Mutating a nanobody against an NlpC/P60 domain

The target, an NlpC/P60 domain-containing protein from Coriobacteriales: MLAERGLLMQAPDGTRRNRNRSHQHFEHTRDAQQTNVIEAEPLTIYHQQAWRAVDPERKPQALMDASARQRDLVALAHATPAAEADQCAAWVERVFLRMGLGVVTGDASALYHAWCQSSDTRCLRVGMIVAVPAHPYGAGGRSWGHVGLYLGDSRVRHCTDGRLVDAPFELWASVYGVMAEPRWGWLGGIALGS

The starting binder, a nanobody: QVQLVESGGGLVQAGGSLRLSCAASGRTFSKYSMGWFRQAPGKEREFVAAISSIYGITYYADSVKGRFTISRDNAKNTVYLQMNSLKPEDTAVYYCAAKERITGLGNAEYYDYWGQGTQVTVSS

Backbone model:
């Protein structure tokens, strides 16, 4: 008889779920010295290259020391299907909702400003969101930013172009952080561990 | 400590091309992200292009995207700016800059080392 309604947590006022489908990114080859083209780099190609940088056989030592809630978040990050293209924040928010931690709304820029207070990698913890308030890729990245979940051991999982991608943290930060410094924090202000 | 020296500037007609070079001193060049900035008389310095130290991620100001290409050669400790389809509004002193961070590449405040600049003049 206790209401199990999720806790409503809000980004600052003025935040709404925005849908910003990047229709087409130009194809970008890995032969970078030949690239003279206009473009936002094709995010799909970058994310495939990011996959190559992640060692799938490396066991995440950080999960061995993580709290039960941190491990649950990582499990749900792997079990939660991709959101639509340009819905990176919706995917993160859905993971959080499935944890039973309440409803958090906002695009990635709103989440950045509301919940991401640290740019110190020593403070980065499993289950934190990592975000930028703006990036140059696609039609809406300059306005809505980008966000993912830190899974530990330098791994970020994020939904991009309708797909789930794991990338090394430094690669993610380099790609998305070209305009603004990435920050991280606990979504909704809810610390999942120490 | 890094010292940066630009070269390759000059006078060129609109529609033409120039290639700027920035030679860096020191054995740690590969650790630096590199940027090009420019300043026209009476205007604030503005970002042109950058290339990150890790992964070689490039970032361009909208005004030059598709016309300019940044690249680096870590073996020669040199970063390049290939400028094509030049316009009179590209006239400026161009500065090479270096930083250790891989993010915020368009923010001049994050660059610790600066060259003395090379003049580019694009005539109508």
């Amino acid at each position: 008889m206790l209401a199990e309604r999720g806790l409503l947590m809000q980004a600052p006022d003025g935040t709404r779920r925005n849908r910003n489908r990047s229709h087409q990114h130009f194809e970008h080859t890995r032969d970078a010295q030949q690239t003279n083209v206009i473009e936002a780099e094709p995010l799909t190609i970058y994310h495939q290259q990011a996959w190559r940088a992640v060692d799938p056989e490396r066991k995440p030592q950080a999960l061995m020391d993580a709290s039960a809630r941190q491990r649950d978040l990582v499990a749900l990050a792997h079990a939660t299907p991709a959101a639509e293209a340009d819905q990176c924040a919706a995917w993160v928010e859905r993971v959080f909702l499935r944890m039973g931690l309440g409803v958090v709304t906002g695009d990635a820029s709103a989440l950045y400003h509301a919940w991401c207070q640290s740019s110190d990698t020593r403070c980065l913890r499993v289950g934190m969101i990592v975000a930028v308030p703006a990036h140059p890729y696609g039609a809406g990245g300059r306005s809505w930013g980008h966000v993912g979940l830190y899974l530990g051991d330098s791994r970020v999982r994020h939904c991009t172009d309708g797909r789930l991608v794991d990338a090394p943290f430094e690669l993610w930060a380099s790609v998305y952080g070209v305009m603004a410094e990435p920050r991280w924090g606990w979504l909704g202000g809810i610390a999942l561990g120490s | 400590q890094v010292q940066l020296v630009e070269s390759g500037g000059g006078l060129v007609q609109a529609g033409g091309s120039l290639r700027l070079s920035c030679a860096a001193s020191g054995r740690t060049f590969s650790k630096y992200s590199m940027g090009w900035f420019r300043q026209a008389p009476g205007k604030e310095r503005e970002f042109v292009a950058a290339i990150s130290s890790i992964y070689g991620i490039t970032y361009y100001a909208d005004s030059v995207k598709g016309r300019f290409t940044i690249s680096r050669d870590n073996a020669k400790n040199t970063v390049y700016l290939q400028m094509n389809s030049l316009k009179p509004e590209d006239t400026a002193v161009y500065y090479c800059a270096a930083k250790e961070r891989i993010t915020g590449l368009g923010n001049a405040e994050y660059y610790d080392y600066w060259g003395q600049g090379t003049q580019v003049t694009v005539s109508s």

The site combines a helical stretch of the target, including Glu170, Leu171, Ser174, Val175 and Gly177, with the loop from Val178 to Pro182. Pro136 and Arg142 also contribute. The binder meets it mainly through its CDR2 and CDR3 loops, and residues are numbered sequentially, not by an antibody scheme.

Every structure and binding effect described here is computed, not measured. Each variant mutates the baseline, the best binder so far, and is compared with it.

1. Problem: The binder's Tyr55, in CDR2, rests against the target's Leu171. Does mutating tyrosine 55 to glycine weaken the predicted interaction? Solution: Yes, greatly, and the baseline stays. No reliable bound arrangement emerges. Glycine probably leaves Leu171 uncovered and makes the loop floppier.

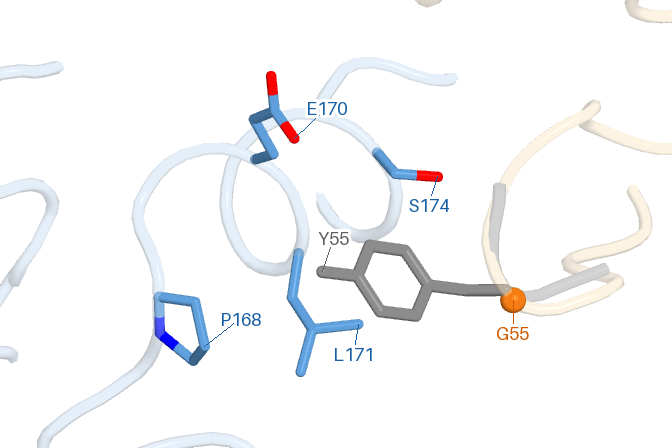
Tyrosine 55 to glycine, laid onto the earlier pose near target Glu170, Leu171 and Ser174, with the old side chain gray, the new one orange and target residues blue. Dashes in these pictures mark polar contacts in a single prediction; some don't hold up in repeat predictions, and the text doesn't count them.

2. Problem: The binder's Ile54 grazes the target's Glu170 and Ser174. In CDR3, Gly104 makes a backbone hydrogen bond with target Gly177, and Gly106 brushes target Val178. Is it bad news to mutate isoleucine 54 to leucine, glycine 104 to leucine and glycine 106 to lysine together? Solution: Yes, predicted binding suffers, and all three are dropped. The binder cannot be placed with confidence. Larger side chains may crowd CDR3, but no single mutation can be blamed.

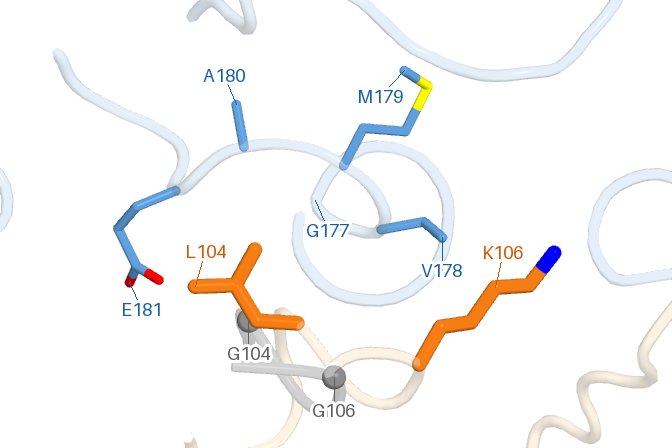
Glycine 104 to leucine and glycine 106 to lysine, beside target Gly177 through Glu181.

3. Problem: The binder's Tyr55 still lies against target Leu171. If tyrosine 55 were mutated to alanine, would binding suffer? Solution: Yes, predicted binding falls sharply, so tyrosine stays. The complex is again uncertain. Alanine is less flexible than glycine, which suggests that the missing ring is the shared problem.

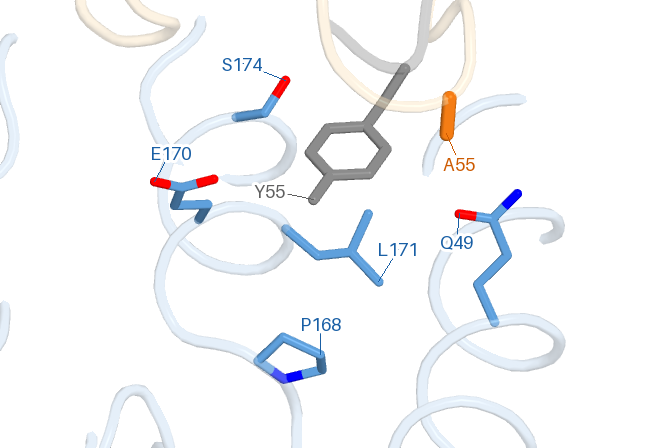
Tyrosine 55 to alanine, near target Glu170, Leu171 and Ser174.

4. Problem: The binder's Leu105, in CDR3, nestles against target Val178 and hydrogen-bonds to it, backbone to backbone. What is the expected effect of leucine 105 to phenylalanine? Solution: It is expected to diminish binding greatly and is discarded. No dependable pose is found. A rigid ring may not fit where the two backbones come so close.

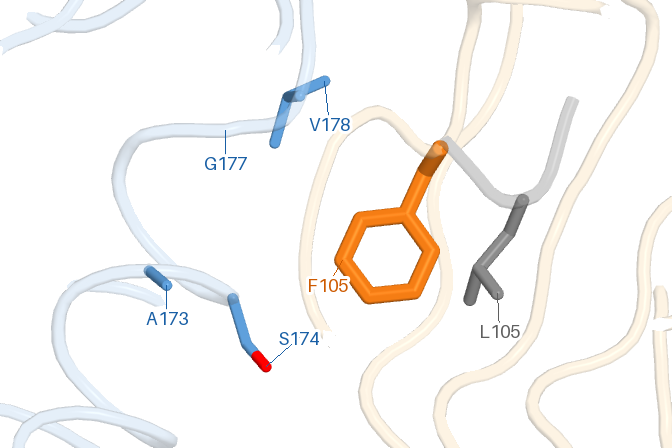
Leucine 105 to phenylalanine, near target Ala173, Ser174, Gly177 and Val178.

5. Problem: The binder's Ser52, in CDR2, only skims target Ser174. Does serine 52 to threonine weaken the interaction? Solution: Yes, the predicted loss is large, and serine stays. The binder's placement becomes uncertain. So faint a contact does not explain this, though the added methyl group might disturb the loop.

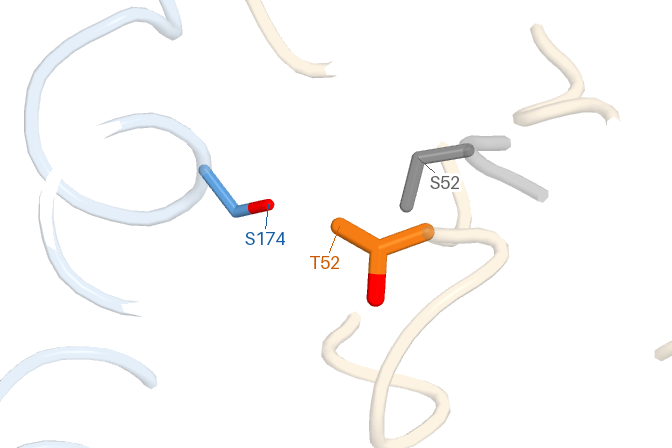
Serine 52 to threonine, beside target Ser174.

6. Problem: The binder's Tyr55 covers target Leu171. Is tyrosine 55 to arginine bad news for binding? Solution: Yes, modelled binding suffers badly, and the baseline is unchanged. No trustworthy pose results. Although the target's acidic Glu170 is nearby, a flexible, charged chain is probably a poor partner for leucine.

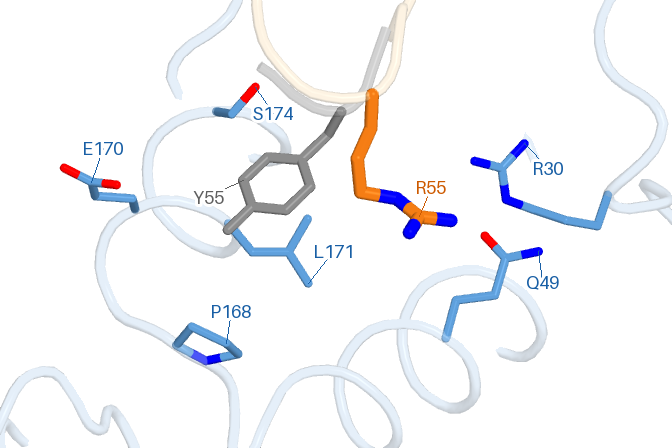
Tyrosine 55 to arginine, laid onto the earlier pose near target Glu170, Leu171 and Ser174.

7. Problem: The binder's Tyr55 contacts target Leu171, its Tyr59 lies on target Pro136, Val178 and Met179, and its Gly104 bonds to the backbone of target Gly177. If tyrosine 55 to phenylalanine, tyrosine 59 to leucine and glycine 104 to alanine were combined, would binding suffer? Solution: No, predicted binding improves, and this variant becomes the baseline. In a shifted pose, Phe55 spans target Glu170, Leu171 and Ser174, while Leu59 keeps the tyrosine's partners. Ala104 retains the Gly177 bond, adds a backbone bond to Val178 and touches Ala180. The binder's Ile57 also reaches Val178. Closer nonpolar packing and backbone pairing may both help, but the credit cannot be divided.

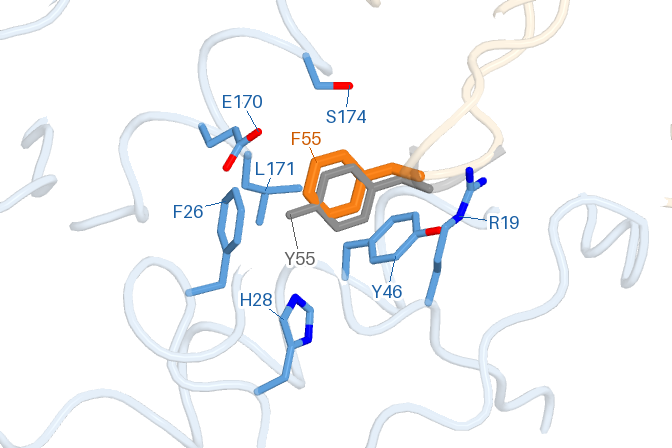
Tyrosine 55 to phenylalanine, with the old binder laid onto the new pose, near target Glu170, Leu171 and Ser174.

8. Problem: The binder's Phe55 now lies across target Glu170, Leu171 and Ser174. What is the expected effect of phenylalanine 55 to alanine? Solution: It is expected to diminish binding, so phenylalanine stays. Ala55 hardly reaches Leu171. As the pose moves, the binder's Ile54 meets target Glu170, but its Ile57 loses Val178. A methyl group apparently cannot replace the ring's broad surface.

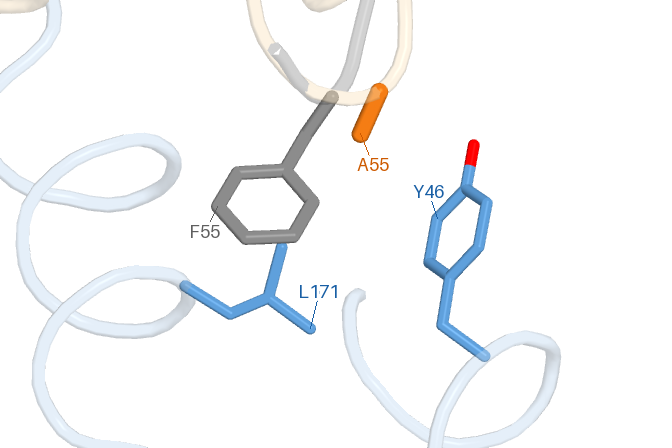
Phenylalanine 55 to alanine, with the old binder laid onto the new pose, near target Tyr46 and Leu171.

9. Problem: The binder's Gly106 makes only glancing contact with target Val178. Does glycine 106 to methionine weaken the interaction? Solution: No, the predicted interaction is essentially unaffected, and the mutation is not kept. Met106 settles against target Met179, but the pose shifts and the binder's Ala104 loses its backbone bond to Val178. Gain and loss may cancel.

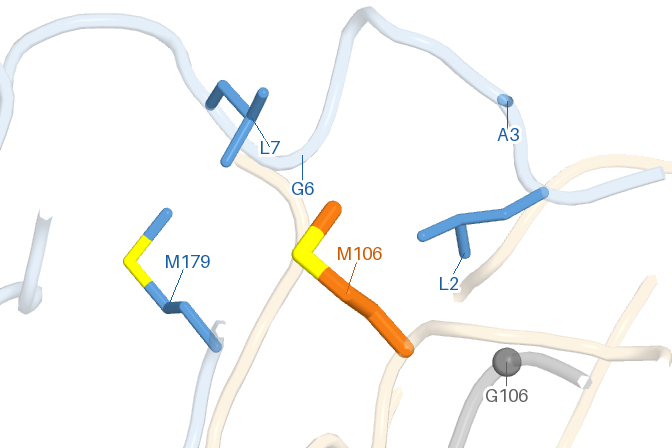
Glycine 106 to methionine, near target Leu2, Leu7 and Met179.

10. Problem: In the baseline pose, the binder's Ile54 leans on target Arg21. Is isoleucine 54 to lysine bad news for binding? Solution: No, predicted binding rises, and Lys54 joins the baseline. The pose adjusts, and the lysine lies along target Glu170, forming a salt bridge. That pairing of opposite charges, which isoleucine cannot offer, likely explains the gain.

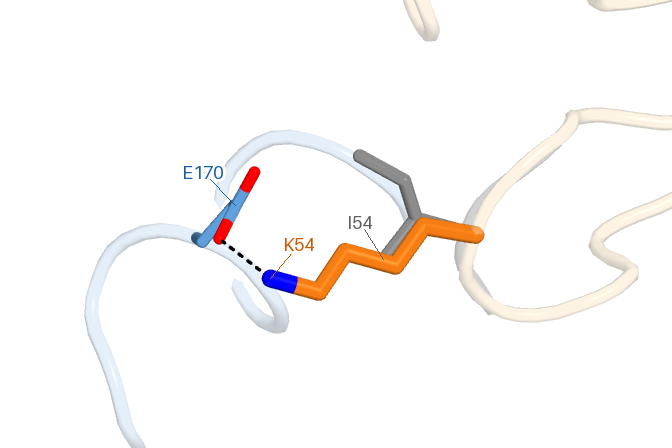
Isoleucine 54 to lysine, with the old binder laid onto the new pose, beside target Glu170.

11. Problem: The binder's Leu59 sits on target Pro136, Val178 and Met179. If leucine 59 were mutated to arginine, would binding suffer? Solution: Yes, predicted binding would suffer, so leucine stays. Arg59 keeps Val178 and Met179 but loses Pro136, and in the altered pose the binder's Ala104 loses its bond to Val178. This nonpolar patch seems ill suited to a charge.

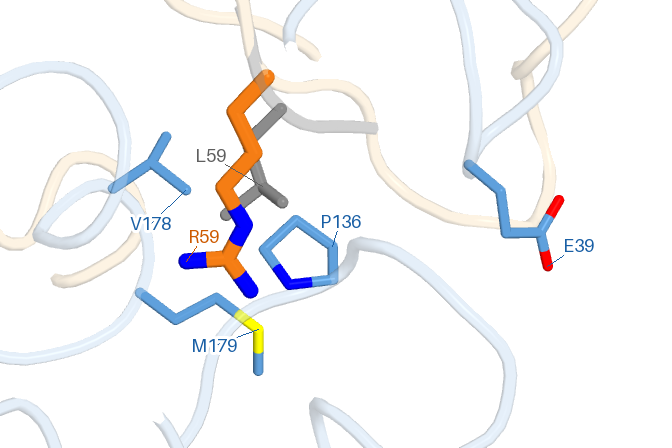
Leucine 59 to arginine, near target Glu39, Pro136, Val178 and Met179.

12. Problem: The binder's Phe55 covers target Glu170, Leu171 and Ser174. What is the expected effect of phenylalanine 55 to histidine? Solution: It is expected to diminish binding and is set aside. The binder shifts, and His55 only brushes Leu171. Histidine is aromatic too, but probably too small and polar here.

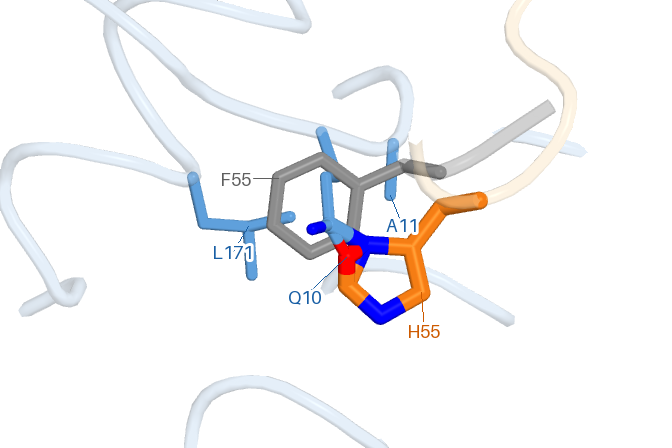
Phenylalanine 55 to histidine, with the old binder laid onto the new pose, near target Gln10, Ala11 and Leu171.

13. Problem: The binder's Ile57, in CDR2, contacts target Ser174, Val175 and Val178. Does isoleucine 57 to valine weaken the interaction? Solution: No, the modelled interaction tightens, and Val57 enters the baseline. The pose shifts, yet valine has the same partners, so the contacts do not explain the gain. The shorter side chain may simply seat more easily.

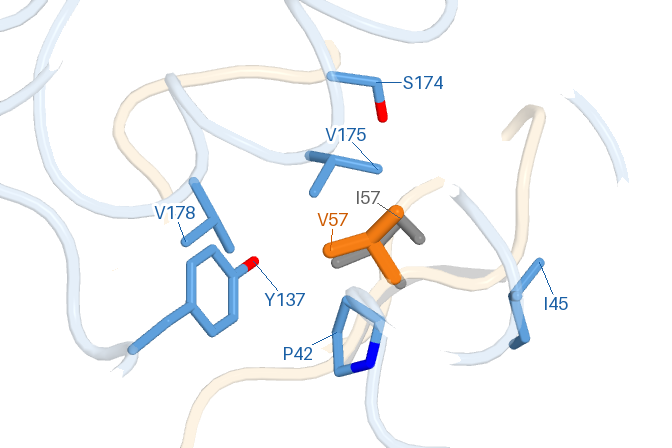
Isoleucine 57 to valine, near target Tyr137, Ser174, Val175 and Val178.

14. Problem: The binder's Ile102, in CDR3, rests on target Ser174. Is isoleucine 102 to tyrosine bad news for binding? Solution: No, the prediction is neutral, and isoleucine stays. With a shift in pose, Tyr102 touches target Ala173 as well as Ser174. The position seems to tolerate bulk without rewarding it.

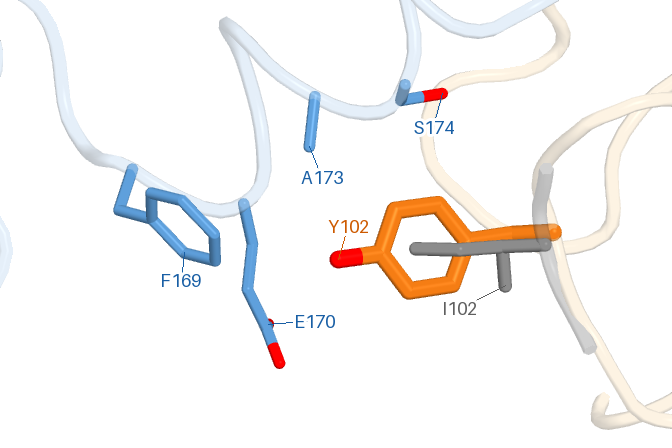
Isoleucine 102 to tyrosine, near target Phe169, Glu170, Ala173 and Ser174.

15. Problem: The binder's Phe55 still spans target Glu170, Leu171 and Ser174. If phenylalanine 55 were mutated to isoleucine, would binding suffer? Solution: Yes, predicted binding drops steeply, and phenylalanine stays. The pose moves and Ile55 keeps only Leu171. Being nonpolar is apparently not enough, and the ring's flat shape likely matters.

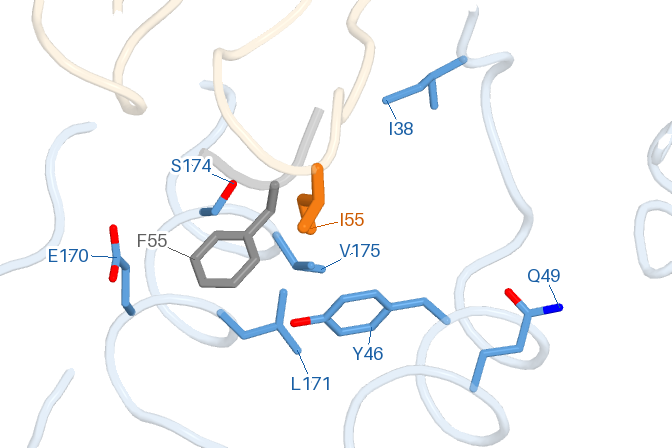
Phenylalanine 55 to isoleucine, near target Glu170, Leu171, Ser174 and Val175.

The best design overall is variant 13, carrying Lys54, Phe55, Val57, Leu59 and Ala104. Its predicted binding is far better than the starting binder's, although confidence in the modelled interface is only moderate.

Its sequence: QVQLVESGGGLVQAGGSLRLSCAASGRTFSKYSMGWFRQAPGKEREFVAAISSKFGVTLYADSVKGRFTISRDNAKNTVYLQMNSLKPEDTAVYYCAAKERITALGNAEYYDYWGQGTQVTVSS

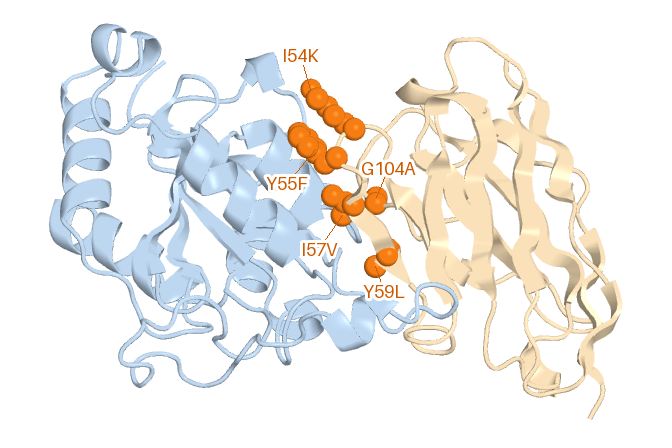
The whole final complex, with the target pale blue, the binder pale orange and side chains that differ from the start as orange spheres.

In CDR2, the predictions favor a large, uncharged aromatic ring at binder position 55 over target Leu171, and a lysine at 54 to pair with target Glu170. They favor a compact valine at 57 against target Ser174, Val175 and Val178, and an uncharged residue such as leucine at 59 on the patch of Pro136, Val178 and Met179.

In CDR3, the favored design pairs the backbone of Ala104 and Leu105 with target Gly177 and Val178, though alanine was never tested alone. It also retains salt bridges from binder Asp62 to target Arg142 and from binder Arg101 to target Glu181, neither probed by mutation. Extra bulk at binder positions 102 and 106 brings no predicted gain. The predictions argue against small, charged or branched residues or histidine at 55, arginine at 59, threonine at 52 and phenylalanine at 105.